# Changing a nanobody against an SH3 domain-containing protein

The target is an SH3 domain-containing protein from Pseudomonadota, possibly a single domain of it.

Target sequence: MSLGEYLVTEPHVSEFPNPMQLEIGDRVRVVEKSQGPDWPNWYLCSVEGQASGYVPGQILDHGADGLATIRERYTNRELTVDAGEILNGIRKLNGWLWARRVSDGLTGWVPLSVVKESAGG

Starting nanobody, numbered sequentially along the chain: QVQLVESGGGLVQAGGSLRLSCTASGRTFSVYAMAWFRQAPGKERDRVSAIRLYTGTTWYHDSVKGRFTISRDNAKNTVYLQMNSLKPEDTAVYYCAAIGRPSLGVPENRVYWGQGTQVTVSS

Backbone model:
Amino acid sequence: MSLGEYLVTEPHVSEFPNPMQLEIGDRVRVVEKSQGPDWPNWYLCSVEGQASGYVPGQILDHGADGLATIRERYTNRELTVDAGEILNGIRKLNGWLWARRVSDGLTGWVPLSVVKESAGG
Amino acid sequence: QVQLVESGGGLVQAGGSLRLSCTASGRTFSVYAMAWFRQAPGKERDRVSAIRLYTGTTWYHDSVKGRFTISRDNAKNTVYLQMNSLKPEDTAVYYCAAIGRPSLGVPENRVYWGQGTQVTVSS
């Protein structure tokens, strides 16, 4: 279900060109859990053949020896957005919004700290 | 890779004022907030004040509210801490910190630290 419209209140820049793409059942190595209150429940994961990236703990089935299995299809792709842009929210998770940018239809994560809900959503 | 250069510390009498500056260089586009911390001998490093660079939203520790003011000049990548009505209890090394925006990619340091500047408030 859509979460409605969000207004971008601060710019956010995606700094990595090759986001990870994970499928259900993929195995990953858990390198570290995120630290601090601004990073609830994210894990840095190493994936053979892809750049490492953060994965939400909700989709990890932790196993032995620092390995985990992925429960859901996932990408860490972020959107680069300017203040004033409109996004359609799809999912909130761990302080981030998975959203569709209205201007071009692209999807990706933005921090919740750079958006606010719009009236009329 | 964000580098911070602090200045403005020194010796001042109680009731006096000092203005600290901190200039950031490097990958400053990824920094979304800057803060001042202080550490007196034998004590933990405590956050004094912070500012979000885009919005200008500020935060102050209760012990400095009304006496200290944080401000920014984004064109210069610089933040300032104006310290008024200084007390001997404000004596500490003051550290500038730059706080990196959250990223879901390969992490950089999320907090970058300056080398610190001594502030000494005499009776």

The structures here are computed rather than measured, so every effect on binding is a prediction.

1. We change the binder's phenylalanine 29 to serine in CDR1 and glycine 100 to arginine in CDR3. Phe29 only grazes target Glu15, and Gly100 has no lasting contact. Predicted affinity improves, and this becomes the working design. Ser29 rests against target Val13 and hydrogen-bonds to Glu15, while Arg100 forms a salt bridge to Glu15 and binder Arg27 loses its own. Better polar partners for that carboxylate probably help, though neither change is tested alone.

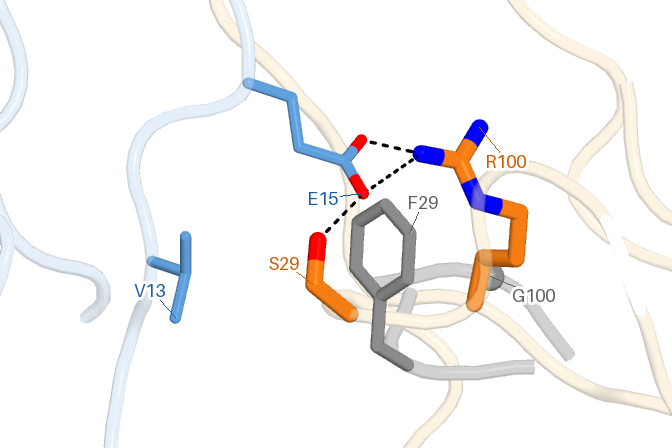
Phenylalanine 29 to serine and glycine 100 to arginine, with old side chains gray, new ones orange, and target Val13 and Glu15 blue. Each close-up shows one of several predicted models, with close polar atoms joined by dashes; the text counts only contacts that most of the models share.

2. Next come arginine 100 to proline, arginine 101 to proline and valine 111 to tyrosine, all in CDR3. Arg100 pairs with target Glu15, Arg101 pairs with target Glu10 and lies against Pro111 and Val114, and binder Val111 has no steady partner. Modelled binding worsens sharply. The new residues scarcely engage the target, and CDR1 loses contacts with target Val13 and Glu15. Removing positive charge beside the glutamates is the likely cost, and the prolines may also distort the loop.

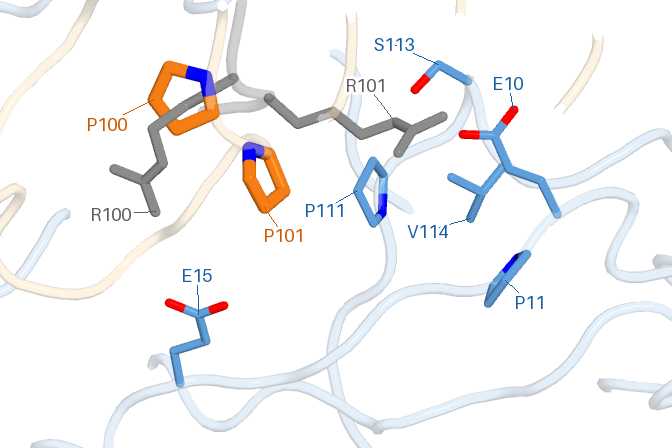
Arginines 100 and 101 to proline, with target Glu10, Glu15, Pro111 and Val114.

3. We change tyrosine 54 to arginine in CDR2, with arginine 101 to tyrosine and leucine 104 to methionine in CDR3. Binder Tyr54 covers target Glu10, Pro11 and Ala83, Arg101 pairs with that Glu10, and Leu104 sits among target Trp39, Trp42, Tyr54, Trp96 and Trp109. The variant is predicted to rank far below the working design. It has no reliable placement on the target, so contacts cannot tell us which change is responsible.

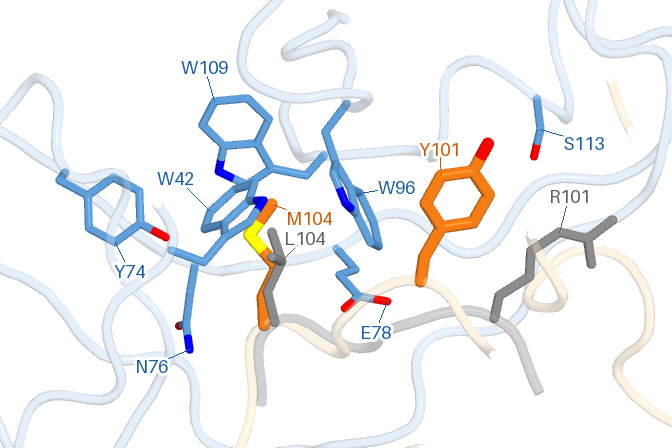
Leucine 104 to methionine and arginine 101 to tyrosine, with target Trp42, Trp96, Trp109 and Ser113.

4. The changes are serine 30 to asparagine in CDR1, threonine 57 to alanine in CDR2 and leucine 104 to isoleucine. Ser30 hydrogen-bonds to target Glu15, Thr57 has no stable contact, and Leu104 fills the aromatic pocket, its backbone bonded to target Tyr54, Asn76 and Glu78. Computed affinity improves, and all three changes carry forward. Ile104 keeps those contacts and also packs against target Asn76 and Glu78. Asn30 bonds to target Glu15 and the Val13 backbone, although Ser29 loses its hydrogen bond. Asparagine's longer reach or a closer pocket fit could explain the gain.

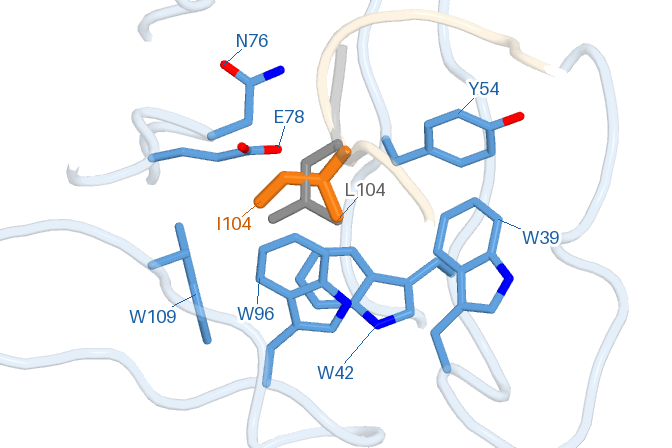
Leucine 104 to isoleucine, with target Trp39, Trp42, Tyr54, Asn76, Glu78, Trp96 and Trp109.

5. This trial concerns asparagine 30 to serine and arginine 100 to leucine. Asn30 bonds to target Val13 and Glu15, and Arg100 pairs with the same glutamate. Binding is predicted to become much weaker. Ser30 holds only target Glu15, and Leu100 finds no steady partner. Binder Ile104 also loses target Trp39, and binder Arg110 loses target Asp38. Leucine cannot replace a salt bridge, so the polar network around Glu15 plausibly loosens, affecting contacts farther away.

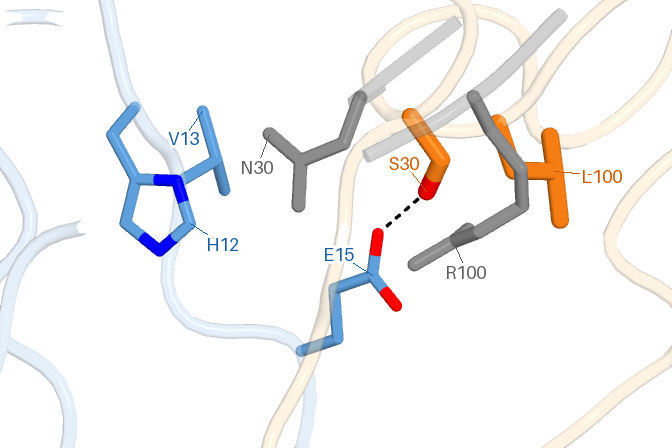
Asparagine 30 to serine and arginine 100 to leucine, with target His12, Val13 and Glu15.

6. In CDR3 we change isoleucine 104 to methionine, glycine 105 to tyrosine and arginine 110 to tryptophan. Ile104 fills the pocket, Gly105 skims target residues including Phe16, Asn76 and Glu78, and Arg110 pairs with target Asp38. With these changes, predicted binding falls below that of the working design. Tyr105 gains packing and hydrogen bonds to target Ser14 and the Glu78 backbone, and Trp110 leans on target Trp39. However, Met104 no longer packs against target Trp39 or Tyr54, and the Asp38 salt bridge is gone. These losses seem to outweigh the additions.

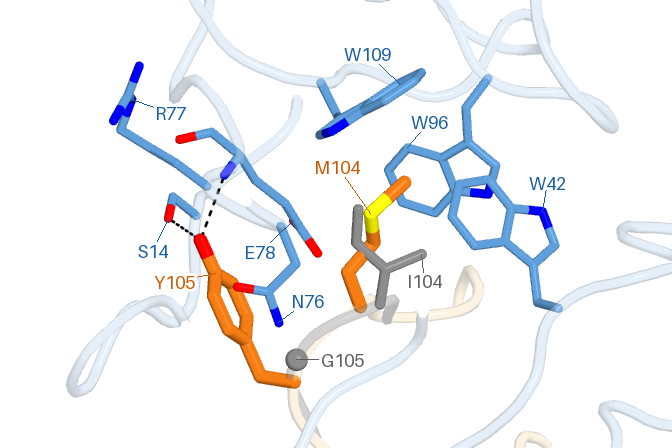
Isoleucine 104 to methionine and glycine 105 to tyrosine, with target Ser14, Trp42, Glu78, Trp96 and Trp109.

7. Each CDR takes a change: arginine 27 to serine, threonine 55 to serine and glutamate 108 to arginine. Arg27 bonds to the backbone of target Glu15, while the other two have no persistent contact. Predicted affinity rises, making this the working design. Arg108 forms a salt bridge with target Glu15, Ser27 only brushes that residue, and Ser55 stays unengaged. Reversing a negative charge near an acidic surface is a reasonable explanation, but the trial does not isolate it.

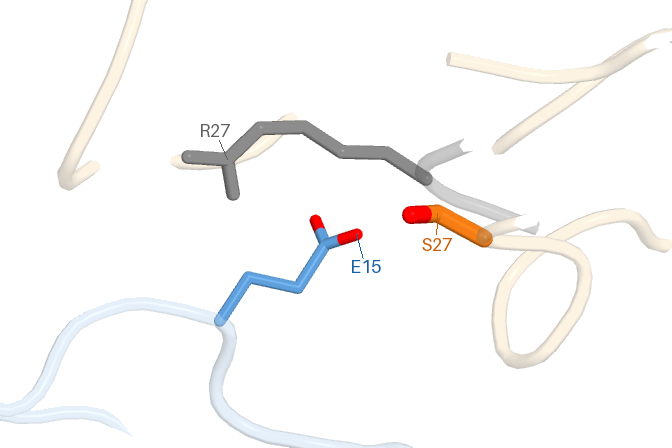
Arginine 27 to serine, with target Glu15.

8. Here we follow three reversions: serine 27 to arginine, isoleucine 104 to leucine and arginine 108 to glutamate. Ser27 brushes target Glu15, Arg108 pairs with it, and Ile104 occupies the pocket. Modelled binding roughly holds, and the working design stays as it is. Leu104 keeps the aromatic contacts, Arg27 merely grazes target Glu15, and Glu108 has no partner. Leucine thus looks acceptable in the pocket, and the salt bridge from 108 may matter less than the previous trial suggests, unless the changes offset one another.

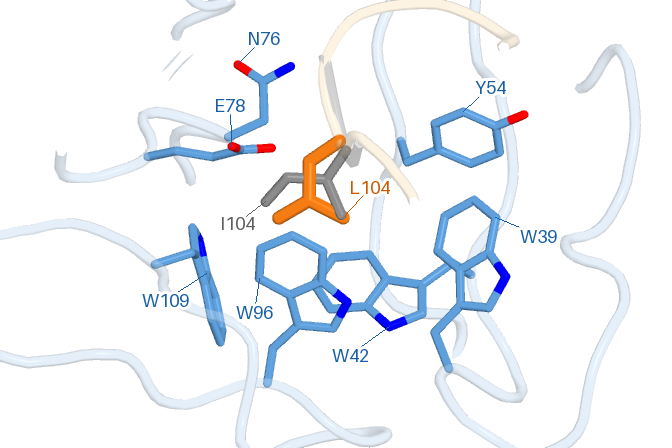
Isoleucine 104 to leucine, with target Trp39, Trp42, Tyr54, Trp96 and Trp109.

9. We change arginine 101 to lysine and arginine 108 to lysine. Arg101 pairs with target Glu10, bonds to the Pro11 backbone and lies against Pro111 and Val114, while Arg108 pairs with target Glu15. The variant is expected to bind far less well than the working design. Lys101 keeps target Pro11 and Val114 but loses Glu10 and Pro111, and Lys108 turns to target Glu32. Charge alone appears insufficient, perhaps because arginine's flat guanidinium can bond and pack in ways lysine's amine cannot.

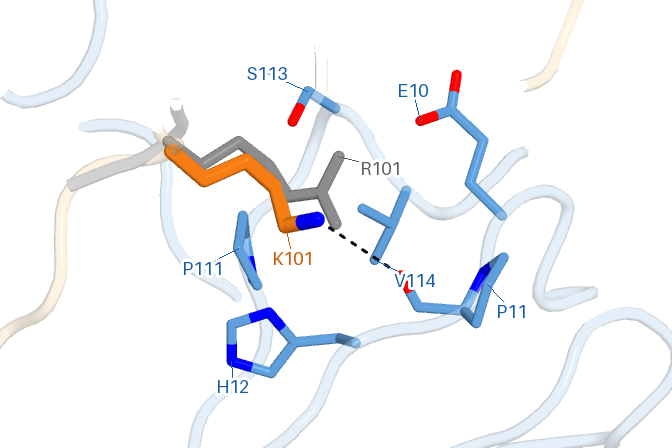
Arginine 101 to lysine, with target Glu10, Pro11, Pro111 and Val114.

10. The changes are isoleucine 104 to lysine and glycine 105 to threonine. Ile104 sits among the target's tryptophans, and Gly105 lightly touches the neighbouring surface. Computed affinity drops steeply. No dependable bound arrangement emerges, so any reason rests on chemistry alone: burying a charge in a largely hydrophobic pocket is costly, and threonine may not suit a backbone shape that glycine allows.

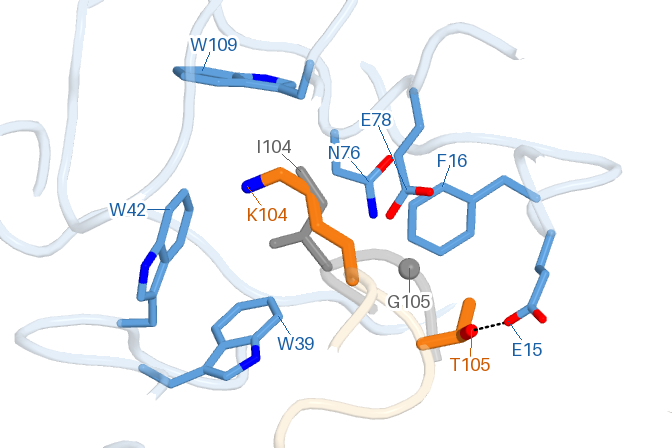
Isoleucine 104 to lysine and glycine 105 to threonine, with target Phe16, Trp39, Trp42, Glu78 and Trp109.

11. Now it is tyrosine 54 to valine, serine 103 to phenylalanine and isoleucine 104 to methionine. Binder Tyr54 covers target Glu10 and Pro11, Ser103 in CDR3 hydrogen-bonds to target Glu78, and Ile104 fills the pocket. Predicted binding worsens greatly. Val54 reaches only target Glu10, Phe103 trades the hydrogen bond for packing against target Phe16, and Met104 loses packing against target Trp39, Tyr54 and Glu78. Unbranched methionine again seems a poorer fit, though all three changes may contribute.

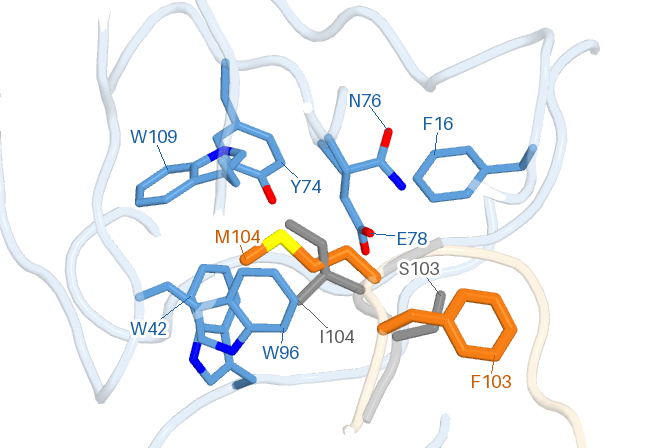
Isoleucine 104 to methionine and serine 103 to phenylalanine, with target Phe16, Trp42, Glu78, Trp96 and Trp109.

12. We change serine 103 to asparagine and valine 106 to proline in CDR3. Ser103 bonds to target Glu78, and Val106 just reaches target Tyr54. With these changes, the binder is predicted to rank well below the working design. The nanobody shifts, with Asn103 meeting target Glu15 and Phe16, and Pro106 meeting target Ser34, Trp42 and Tyr54. Ile104 loses target Trp39 and its backbone bond to Tyr54, suggesting that the new contacts come at the price of a well-seated anchor.

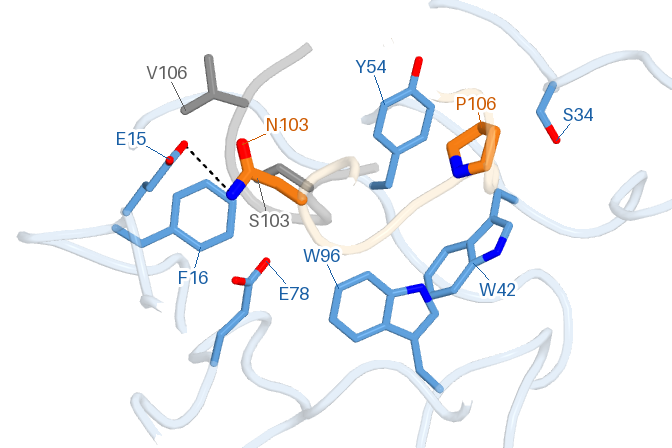
Serine 103 to asparagine and valine 106 to proline, with target Glu15, Phe16, Ser34, Trp42, Tyr54 and Glu78.

13. The changes are asparagine 30 to glycine and tyrosine 32 to aspartate in CDR1, plus tyrosine 54 to leucine. In the working design, Asn30 bonds to target His12, Val13 and Glu15, Tyr32 grazes target Glu10, and binder Tyr54 covers target Glu10 and Pro11. Modelled affinity falls sharply. Gly30 and Asp32 make no lasting contact, and Leu54 keeps only target Glu10. The missing hydrogen bonds probably matter, and an aspartate near this acidic patch may add repulsion.

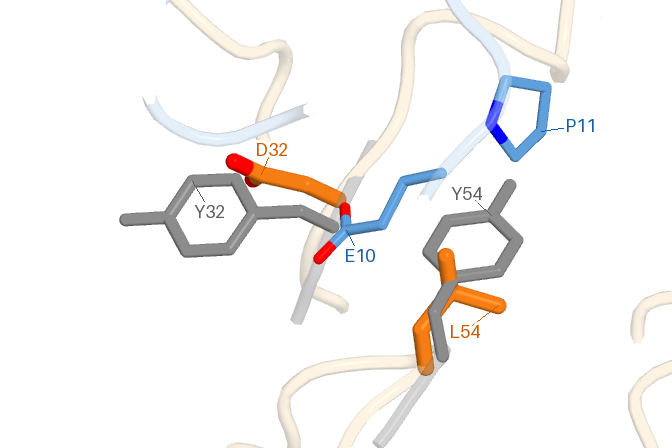
Tyrosine 54 to leucine and tyrosine 32 to aspartate, with target Glu10 and Pro11.

14. This trial combines tyrosine 54 to threonine with arginine 110 to lysine. The tyrosine lies on target Glu10 and Pro11, and the arginine pairs with target Asp38. Binding is predicted to worsen. Lys110 preserves the salt bridge, whereas Thr54 touches target Glu10 but misses Pro11. Losing the ring against that proline is the more visible explanation, although a cost from lysine cannot be excluded.

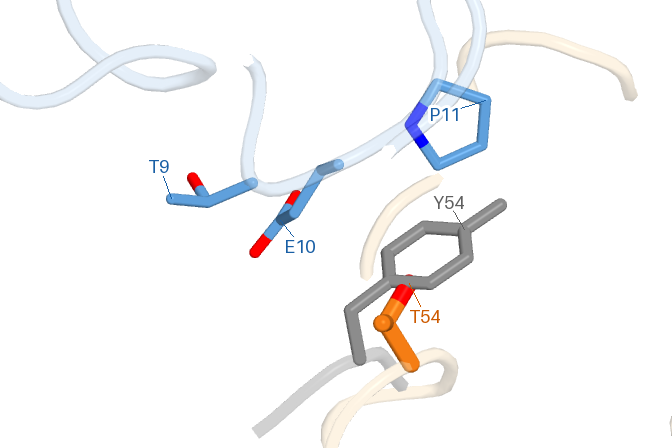
Tyrosine 54 to threonine, with target Thr9, Glu10 and Pro11.

15. We change asparagine 30 to serine, arginine 101 to proline and isoleucine 104 to leucine. Asn30 bonds to target His12, Val13 and Glu15, Arg101 spans target Glu10, Pro11, Pro111 and Val114, and Ile104 fills the pocket. Computed binding ranks far below that of the working design. Ser30 retains only target Glu15, Pro101 just grazes target His12, and Leu104 stays seated. Since leucine is tolerated in trial 8, the other changes are likelier causes, even though binder Arg52 and Ser55 pick up target Glu10.

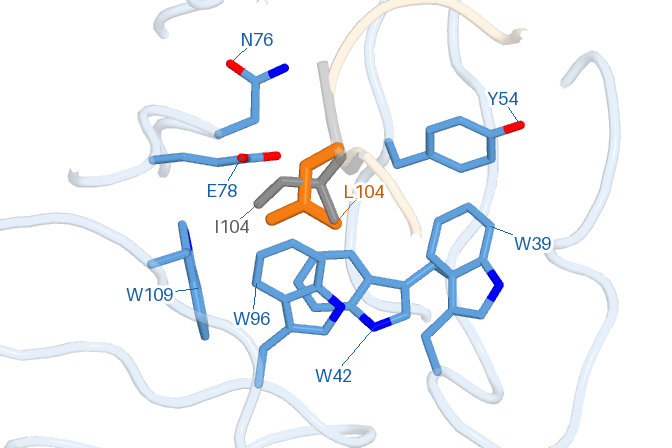
Isoleucine 104 to leucine, with target Trp39, Trp42, Tyr54, Asn76, Glu78, Trp96 and Trp109.

16. The changes are asparagine 30 to phenylalanine, tyrosine 54 to asparagine and glycine 105 to glutamate. Asn30 bonds to target His12, Val13 and Glu15, binder Tyr54 covers target Glu10 and Pro11, and Gly105 skims the pocket's edge. Predicted affinity is much reduced. Phe30 only leans on target Val13, and Asn54 has no steady contact. Glu105 gains hydrogen bonds to target Ser14 and nearby backbone, but lies close to target Glu78. Charge repulsion and the losses at 30 and 54 probably outweigh those bonds.

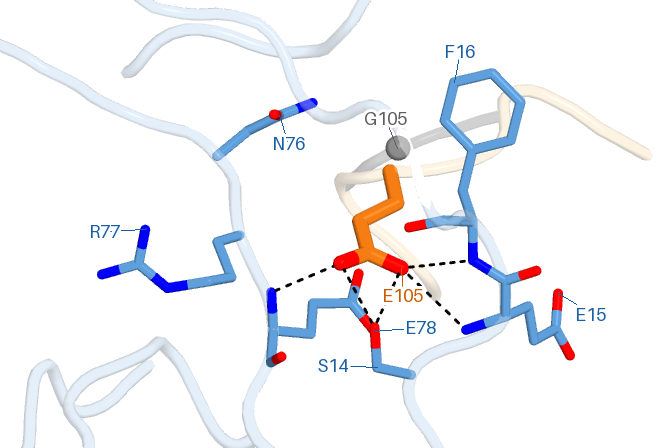
Glycine 105 to glutamate, with target Ser14, Glu15, Phe16 and Glu78.

The best design overall comes from trial 7 and is predicted to bind far better than the start, with a confidently modelled interface. It carries the new residues Ser27, Ser29, Asn30, Ser55, Ala57, Arg100, Ile104 and Arg108.

Final sequence: QVQLVESGGGLVQAGGSLRLSCTASGSTSNVYAMAWFRQAPGKERDRVSAIRLYSGATWYHDSVKGRFTISRDNAKNTVYLQMNSLKPEDTAVYYCAAIRRPSIGVPRNRVYWGQGTQVTVSS

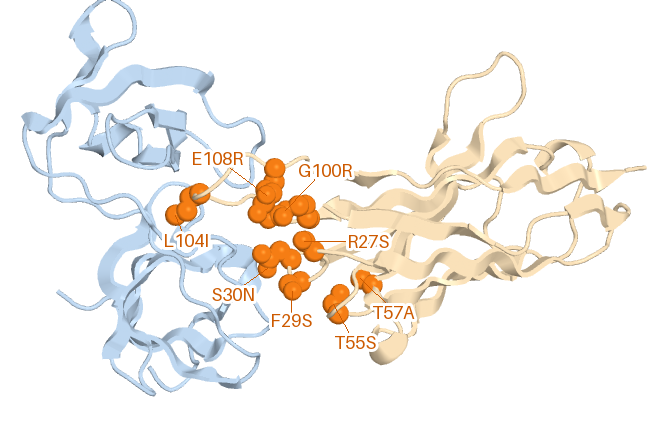
The final complex, with the target pale blue, the binder pale orange and side chains that differ from the start as orange spheres.

The predictions favor a branched hydrophobic anchor, isoleucine or leucine, at binder position 104. It sits among target Trp39, Trp42, Tyr54, Trp96 and Trp109, with its backbone bonded to target Tyr54, Asn76 and Glu78. Beside it they favor the small Ser103 and Gly105, while binder Pro102 and Pro107 add packing against the target's aromatics.

Around that anchor, they favor arginines facing the target's acids: Arg100 to Glu15, Arg101 to Glu10 and Arg110 to Asp38, with weaker evidence for Arg108 to Glu15. They also favor a small Ser29 against target Val13, a hydrogen-bonding Asn30 alongside it, and the ring of binder Tyr54 over target Glu10 and Pro11.

Because the changes come in groups, the cautions are inferences too. The predictions argue against methionine or lysine at 104, larger residues at 103 or 105, replacing Arg100 or Arg101, giving up the ring at 54, and placing a carboxylate beside target Glu10 or Glu78. Added contacts do not appear to raise predicted affinity when they come with a disturbed anchor or the loss of these polar partners.